Target sequence, cell division protein ZapA from Thermodesulfobacteriota: MKRLTIRFFDIDYVIKTDAQEDYVQKIASFIEDKVREISKVESSIVVPRSFLLAMLKITDDYFRVEKDFEEFKDRAEERSNRLLQILESSLKENESFSSGDGTRREEFGTEELEDSFKHR

Starting antibody Fv sequence: VH: QVQLVQSGPEVKKPGTSMKISCKASGFIFSDYSIQWVRQARGQRLEWIGWIDPESGETNYAQKFQERVTITRDMSTSTAYMELSSLRSEDTAVYYCAAKRKGPSGFRYWGQGTLVTVSS VL: DIQMTQSPSSLSASVGDRVTITCRASQSVFSKLNWYQQKPGRAPKLLIYAAFRLASGVPSRFSGSGSGTDFTLTISSLQPEDFATYYCQQYSSYPSTFGQGTKLEIK

Predicted complex (target, then binder):
């Protein structure tokens, strides 16, 4: 934990955090912009330190959840695409073996999914 | 893999219309708005408009309002942009892009479609 | 319409350099600013959204800062693959508008 000086609506606040100073200041500026979208503020606003800390924490939590969710979606999309590539490769291999134009006419005697992914 | 695949290049005469398709795959089509942007040679990117695939709602830049129509087909996960009354100034590469709803940018981009308008 | 002006229009730099590109809006866009990278013949690639948020899969050497009218894209240590044209985009008001671009070339 270290002490950082963060500027919010032209007022300096000292806070204790493990986060990087430039990141915390960027969050504070993001919150300023949100306030300005809602109302026209031209001068300094003094808020209780606890309100600023809560807003910083809520905003940081939001960004962390957003990033985690985006990374989760990316992994899910990547895994789906890998599965599609595997299936497409298996289908091409089966076409190569079945004169190229075969329908899925065959029922193998018992083909265990765990044993083989051969779709020939 | 996430893809936006656009229809191929077109050569058009002035006064005609063009229509570009943008087929999405590898992501949930309804979670993104589909954005349309063009870029003339050596020029900056120019925003044309968007469609929300879920609702069908559109928003167009005023410059294009009278000439552009953006549509989608949910069953094929495909968006379309039609620009009518073509002029030589409409010669550009046209892109579709996907923007996740919320505070985000244009995350996924199509490969671009060159449209050439000449007599 | 909100006009976006980038500076410089072009820049020469060496691998390993710290590079800074600026973008100025004609009126406040708050934090509603994106940065894109574009290589010749390719579609743009999203780098930064919401003025400072790094897009998924983008190297940490890229960073964004600023709010209101003045914004900066920084590359902390330039890599060979970073030679491209960079665009800012505001999405605060319609129509969304882009800067004219900054071309980053090898020295």
């Amino acid at each position: 934990m270290k002490r950082l000086t963060i500027r919010f609506f032209d007022i300096d606040y000292v806070i204790k955090t493990d986060a990087q100073e430039d990141y915390v200041q960027k969050i504070a500026s993001f919150i300023e912009d949100k306030v300005r979208e809602i109302s026209k503020v031209e001068s300094s606003i003094v808020v209780p330190r606890s309100f600023l800390l809560a807003m910083l924490k809520i905003t940081d939590d939001y960004f962390r959840v957003e990033k985690d969710f985006e990374e989760f979606k990316d992994r899910a999309e990547e895994r789906s695409n890998r599965l599609l590539q595997i299936l497409e490769s298996s289908l091409k291999e089966n076409e190569s073996f079945s004169s190229g134009d075969g329908t899925r006419r065959e029922e193998f005697g018992t083909e265990e999914l765990e044993d083989s992914f051969k779709h020939r | 893999q996430v893809q936006l695949v656009q229809s191929g290049p077109e050569v058009k005469k002035p006064g005609t219309s063009m229509k570009i398709s943008c087929k999405a795959s590898g992501f949930i089509f309804s979670d993104y708005s589909i954005q349309w942007v063009r870029q003339a040679r050596g020029q900056r990117l120019e925003w044309i408009g968007w469609i929300d695939p879920e609702s069908g709602e559109t928003n167009y830049a005023q410059k294009f309002q009278e000439r552009v129509t953006i549509t989608r087909d949910m069953s094929t996960s495909t968006a379309y942009m039609e620009l009518s009354s073509l002029r030589s100034e409409d010669t550009a590469v046209y892109y579709c892009a996907a923007k996740r709803k919320g505070p985000s940018g244009f995350r996924y981009w199509g490969q671009g479609t060159l449209v050439t308008v000449s007599s | 319409d909100i006009q976006m002006t980038q500076s410089p229009s072009s820049l020469s730099a060496s691998v390993g350099d710290r590079v800074t590109i600026t973008c100025r809006a004609s009126q406040s866009v708050f934090s509603k600013l994106n940065w894109y990278q574009q290589k010749p013949g390719r579609a743009p690639k999203l780098l930064i959204y919401a003025a400072f948020r790094l897009a998924s899969g983008v190297p940490s050497r890229f960073s964004g800062s600023g709010s209101g009218t003045d914004f900066t894209l920084t590359i902390s240590s330039l890599q060979p693959e970073d030679f491209a044209t960079y665009y800012c985009q505001q999405y605060s008001s319609y129509p969304s508008t882009f800067g004219q671009g900054t071309k980053l070339e090898i020295k």

The site lay on two helical stretches of ZapA. One presented Tyr23, Lys26, Phe30, Asp33 and Glu37; the other carried Phe63, Phe69 and Lys73 among the acidic Glu66, Glu70, Glu71, Asp74 and Glu77. All structures were computer models, and their binding effects were predicted rather than measured.

HC and LC mark the binder's heavy and light chains, each numbered sequentially. The starting design, which had no dependable placement on the target, was the parent sequence until a candidate outranked it.

## Candidate 1

With HC Pro103Leu, HC Tyr108Trp and LC Ser31Lys, the candidate ranked worse than the parent sequence. The swaps enlarged two CDR-H3 side chains and added a positive charge to CDR-L1. Neither design docked reliably, so contacts could not explain the loss.

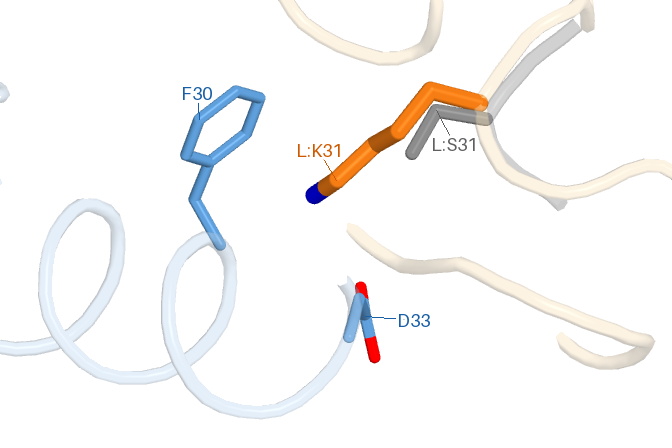
LC Ser31Lys near target Phe30 and Asp33, with the old binder overlaid on the new pose, the old side chain gray, the new one orange and target residues blue. Only one of the repeated predictions is pictured each time, with dashes for its possible hydrogen bonds; the text goes by what most predictions agree on, which may be fewer bonds.

## Candidate 2

HC Asp31Ile and LC Phe30Leu gave a predicted loss. CDR-H1 traded an acid for a branched hydrocarbon, while CDR-L1 lost an aromatic ring. The binder's placement stayed uncertain, and neither swap could be blamed individually.

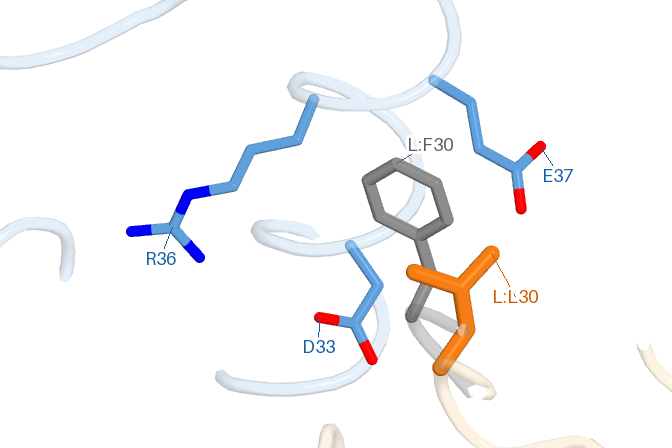
LC Phe30Leu beside target Asp33, Arg36 and Glu37.

## Candidate 3

LC Phe52Gln, made alone, ranked worse. A flexible polar amide replaced a hydrophobic ring in CDR-L2. This suggested that the ring was useful, although no trustworthy pose showed how.

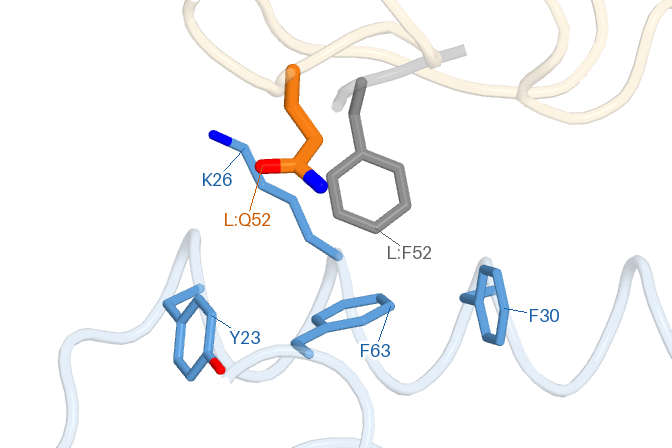
LC Phe52Gln with target Tyr23, Lys26, Phe30 and Phe63.

## Candidate 4

Pairing HC Pro103Gln with LC Tyr49Glu brought a predicted loss. The first removed a backbone constraint from CDR-H3, and the second replaced a framework aromatic with an acid. The models left the interface, and thus the cause, unresolved.

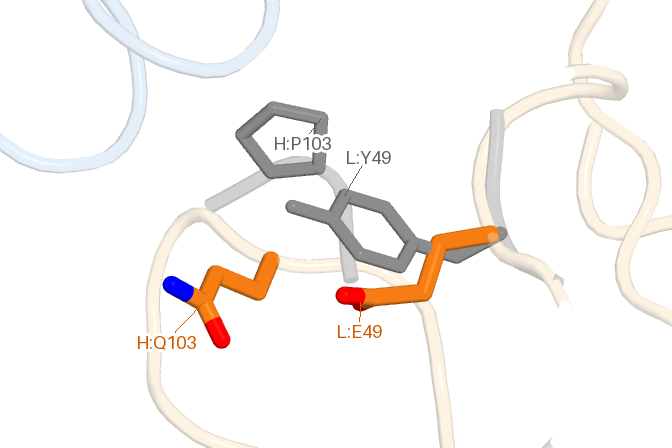
HC Pro103Gln and LC Tyr49Glu, with the old binder overlaid on the new pose and no target residue close enough to draw.

## Candidate 5

The candidate carrying LC Pro95Leu ranked worse. Proline at this position often supports the shape of CDR-L3, so leucine may have loosened the loop, but there was no reliable complex to check.

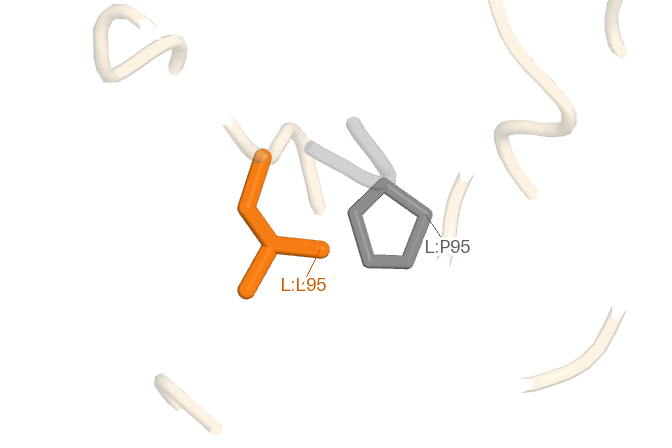
LC Pro95Leu, with no target residue within drawing distance.

## Candidate 6

LC Phe52Ala and LC Arg53Val together ranked worse. These neighbouring swaps stripped a ring and a positive charge from CDR-L2, leaving smaller nonpolar groups. With docking still uncertain, no particular contact accounted for the result.

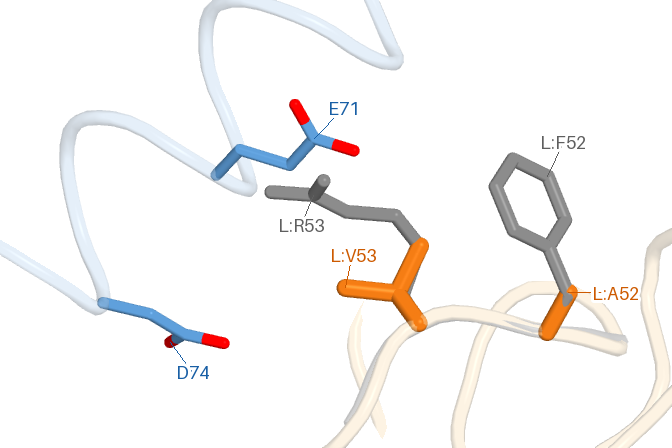
LC Arg53Val and LC Phe52Ala with target Glu71 and Asp74, the old binder overlaid on the new pose.

## Candidate 7

For LC Phe52Pro, the outcome was a predicted loss. Proline removed the aromatic surface and restricted the CDR-L2 backbone. Either might have mattered, as the binder again lacked a credible placement. The starting design remained the parent sequence.

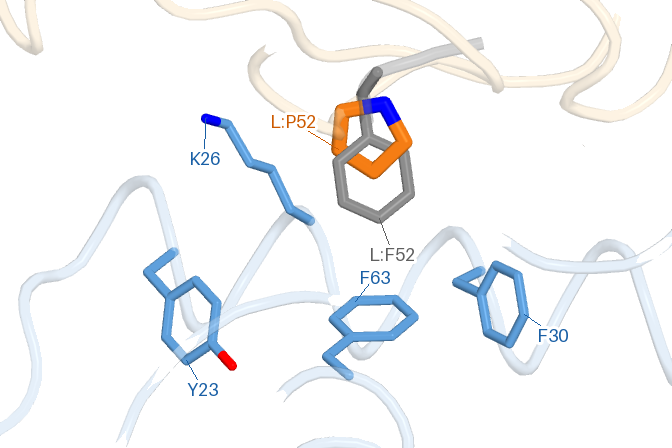
LC Phe52Pro near target Tyr23, Lys26, Phe30 and Phe63.

## Candidate 8

HC Arg107Lys with LC Ser31His ranked far better, and both swaps entered the parent sequence. The model now gave a well-defined interface. In CDR-H3, HC Lys107 formed a salt bridge with target Asp74. In CDR-L1, LC His31 rested against target Ser29, Phe30 and Asp33 and made hydrogen bonds to Asp33, including one through the backbone.

The pair thus reached both helical stretches. Histidine's flat, polar ring plausibly suited a mixed aromatic and acidic patch, offering more surface than serine. Lysine kept arginine's positive charge in a different shape, so charge alone did not explain the gain. Neither swap was tested separately.

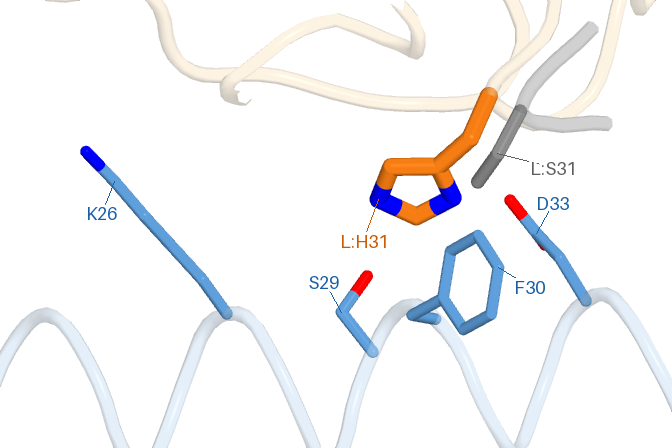
LC Ser31His beside target Lys26, Ser29, Phe30 and Asp33.

## Candidate 9

HC Gly26Tyr, HC Phe27Asn and LC Ser56Val produced a predicted gain and were all carried forward. In CDR-H1, HC Phe27 had leaned on target Glu77, whereas asparagine made a backbone hydrogen bond to target Lys73. HC Gly26 had grazed target Glu77 and Asn81, and tyrosine found no lasting partner. In CDR-L2, LC Ser56 had hydrogen-bonded to target Asp74; valine instead lay against Glu70 and Glu71.

The binder also shifted. HC Ser25 gained a hydrogen bond to target Glu77, HC Ile28 settled against that residue, and HC Asp31 met target Lys73. HC Tyr32 lost its hydrogen bond to target Glu77. HC Arg100 lost packing with target Glu70 but escaped the nearby positive charge of target Lys73. The benefit may have come from this overall rearrangement and could not be assigned to one swap.

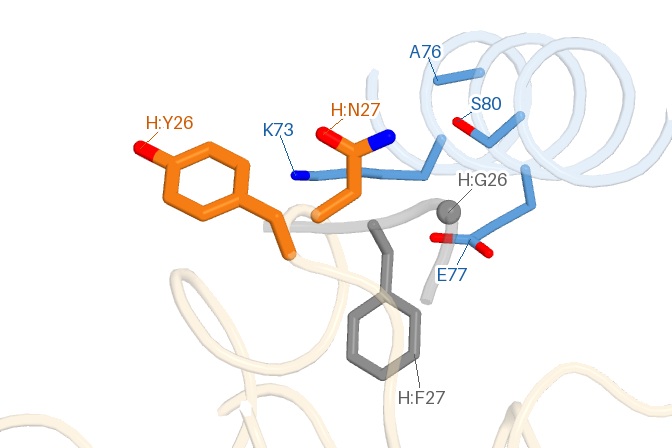
HC Phe27Asn and HC Gly26Tyr with target Lys73, Ala76, Glu77 and Ser80, the old binder overlaid on the new pose.

## Candidate 10

LC Val56Tyr ranked worse than the parent sequence. Valine had touched target Glu70 and Glu71, while the longer tyrosine lay against Glu71 and Asp74. Elsewhere, HC Tyr32 lost its packing with target Lys73. The added bulk probably disturbed the fit along this helix, and valine was kept.

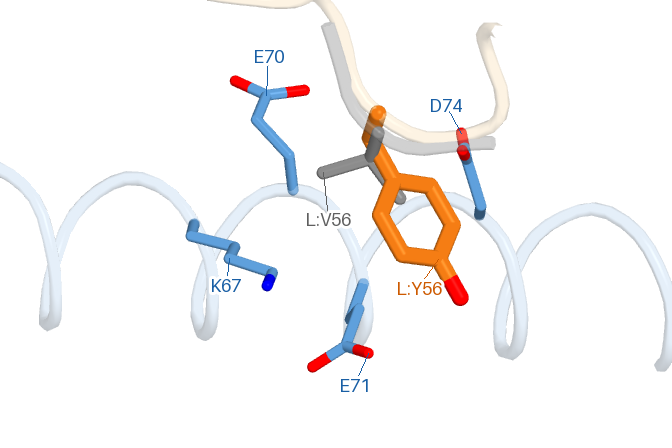
LC Val56Tyr near target Lys67, Glu70, Glu71 and Asp74.

## Candidate 11

Combining HC Tyr32Met and LC Phe52Tyr caused a large predicted loss. In the parent sequence, HC Tyr32 of CDR-H1 hydrogen-bonded to target Glu70 and lay against Lys73, while LC Phe52 nestled among target Tyr23, Lys26, Phe30 and Phe63. The candidate could no longer be placed reliably. Methionine lacked the hydrogen-bonding hydroxyl, and the new tyrosine brought one to a largely hydrophobic patch; either could have been responsible.

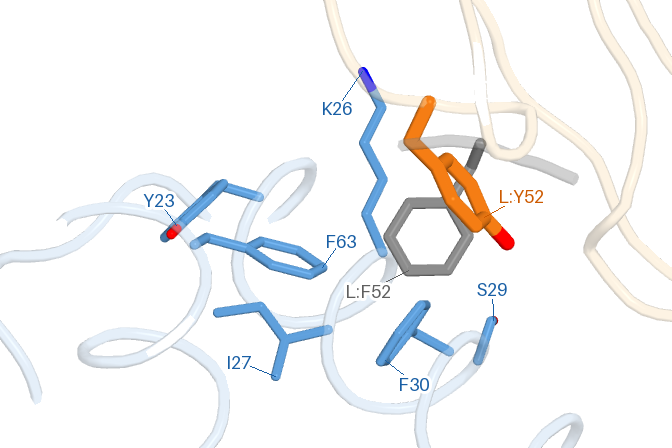
LC Phe52Tyr with target Tyr23, Lys26, Ile27, Ser29, Phe30 and Phe63.

## Candidate 12

HC Tyr108Trp plus LC Phe52Tyr ranked far worse, again without a dependable pose. HC Tyr108 had hydrogen-bonded to target Asp74 and rested on Glu77, an arrangement that the larger tryptophan might not reproduce. Sharing LC Phe52Tyr with the previous candidate cast suspicion on the extra hydroxyl, although neither isolated it.

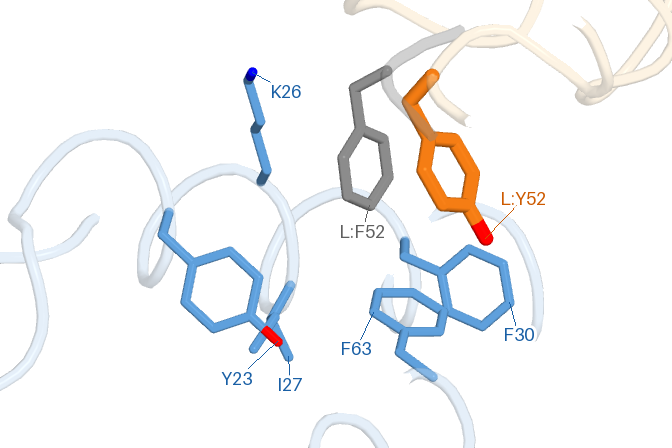
LC Phe52Tyr among target Tyr23, Lys26, Ile27, Phe30 and Phe63.

## Candidate 13

LC Tyr49Phe and LC Phe52Ile led to a large predicted loss. Framework residue LC Tyr49 had both touched and hydrogen-bonded to target Glu66; phenylalanine, lacking the hydroxyl, held no consistent contact. LC Ile52 still reached target Lys26, Phe30 and Phe63 but missed Tyr23.

The pose moved as well. HC Ser25 and Asn27 lost their hydrogen bonds to target Glu77 and Lys73, respectively, and HC Ile28 left Glu77. HC Tyr26 now met target Ser80, while HC Arg100 pressed against the like-charged target Lys73. Trimming two light-chain side chains apparently unsettled the heavy chain too.

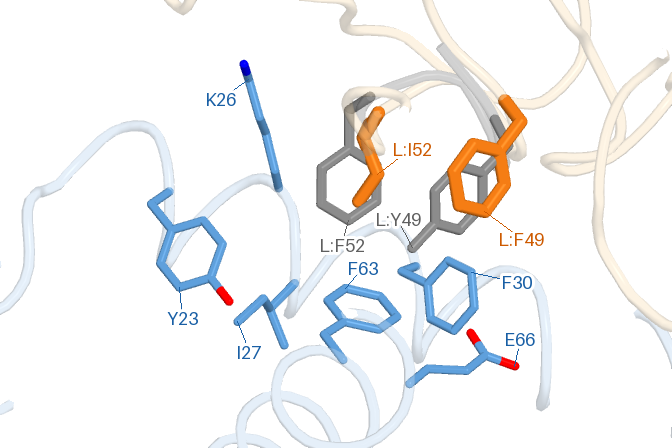
LC Phe52Ile and LC Tyr49Phe with target Tyr23, Lys26, Ile27, Phe30, Phe63 and Glu66.

## Candidate 14

LC Lys32Asn ranked better and joined the parent sequence. This CDR-L1 lysine had formed a salt bridge with target Glu37, which asparagine only brushed. HC Pro103 also lost contact with target Tyr62, so the contacts did not explain the gain. Possibly the salt bridge had not repaid the cost of ordering and desolvating a long, charged side chain.

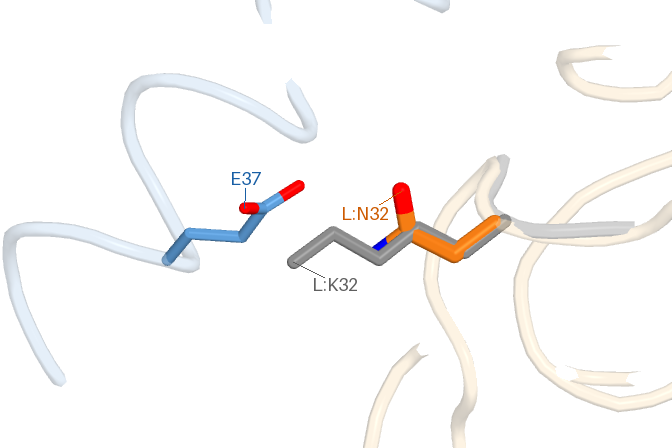
LC Lys32Asn beside target Glu37.

## Candidate 15

LC Phe52Gln, now made on the updated parent sequence, ranked far worse. The ring's contacts with target Tyr23, Lys26, Phe30 and Phe63 gave way to an unresolved interface. As a lone swap, this gave the clearest evidence that the patch favored a hydrophobic ring over a polar amide.

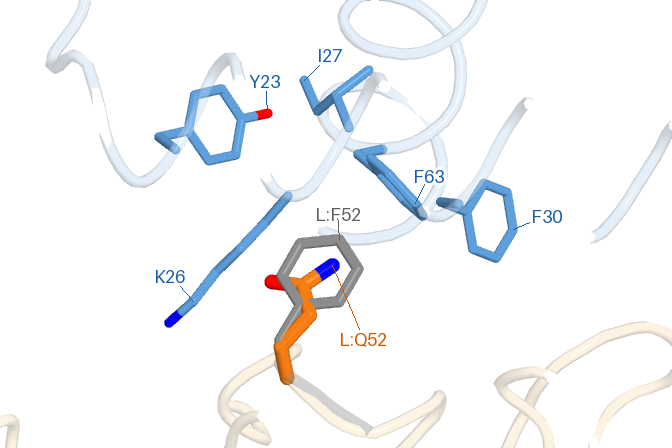
LC Phe52Gln overlaid on the earlier design's pose, with target Tyr23, Lys26, Ile27, Phe30 and Phe63.

## Resulting design

Candidate 14 was the best overall, ranking far better than the start and giving a well-defined predicted interface. It carried HC Gly26Tyr, Phe27Asn and Arg107Lys, with LC Ser31His, Lys32Asn and Ser56Val.

Final sequence: VH: QVQLVQSGPEVKKPGTSMKISCKASYNIFSDYSIQWVRQARGQRLEWIGWIDPESGETNYAQKFQERVTITRDMSTSTAYMELSSLRSEDTAVYYCAAKRKGPSGFKYWGQGTLVTVSS VL: DIQMTQSPSSLSASVGDRVTITCRASQSVFHNLNWYQQKPGRAPKLLIYAAFRLAVGVPSRFSGSGSGTDFTLTISSLQPEDFATYYCQQYSSYPSTFGQGTKLEIK

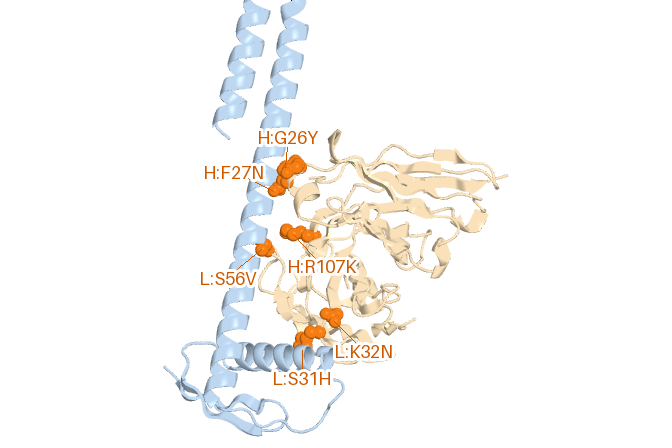
The whole final complex, with the target pale blue, the binder pale orange and side chains that differ from the start as orange spheres.

## What the predictions favored

Against target Tyr23, Phe30 and Phe63, the predictions favored phenylalanine at LC 52; every candidate that replaced it ranked worse. Nearby, the best design offered the hydrogen-bonding ring of LC His31 to target Asp33, with LC Phe30 packed alongside. Neutral asparagine was preferred to lysine at LC 32.

Along the acidic helix, the favored design combined positive charges with tyrosine hydroxyls. HC Arg100 formed salt bridges with target Glu66 and Glu70, as did HC Lys107 with target Asp74. LC Tyr49, HC Tyr32 and HC Tyr108 hydrogen-bonded to those same three acids, respectively. Target Lys73 was met by polar HC Asn27 and acidic HC Asp31, and target Glu77 by HC Ser25 and Ile28.

The predictions argued against replacing LC Phe52 or enlarging compact LC Val56 to tyrosine. More tentatively, since those swaps came in combinations, they disfavored removing the three tyrosine hydroxyls or crowding target Lys73 with positive charge.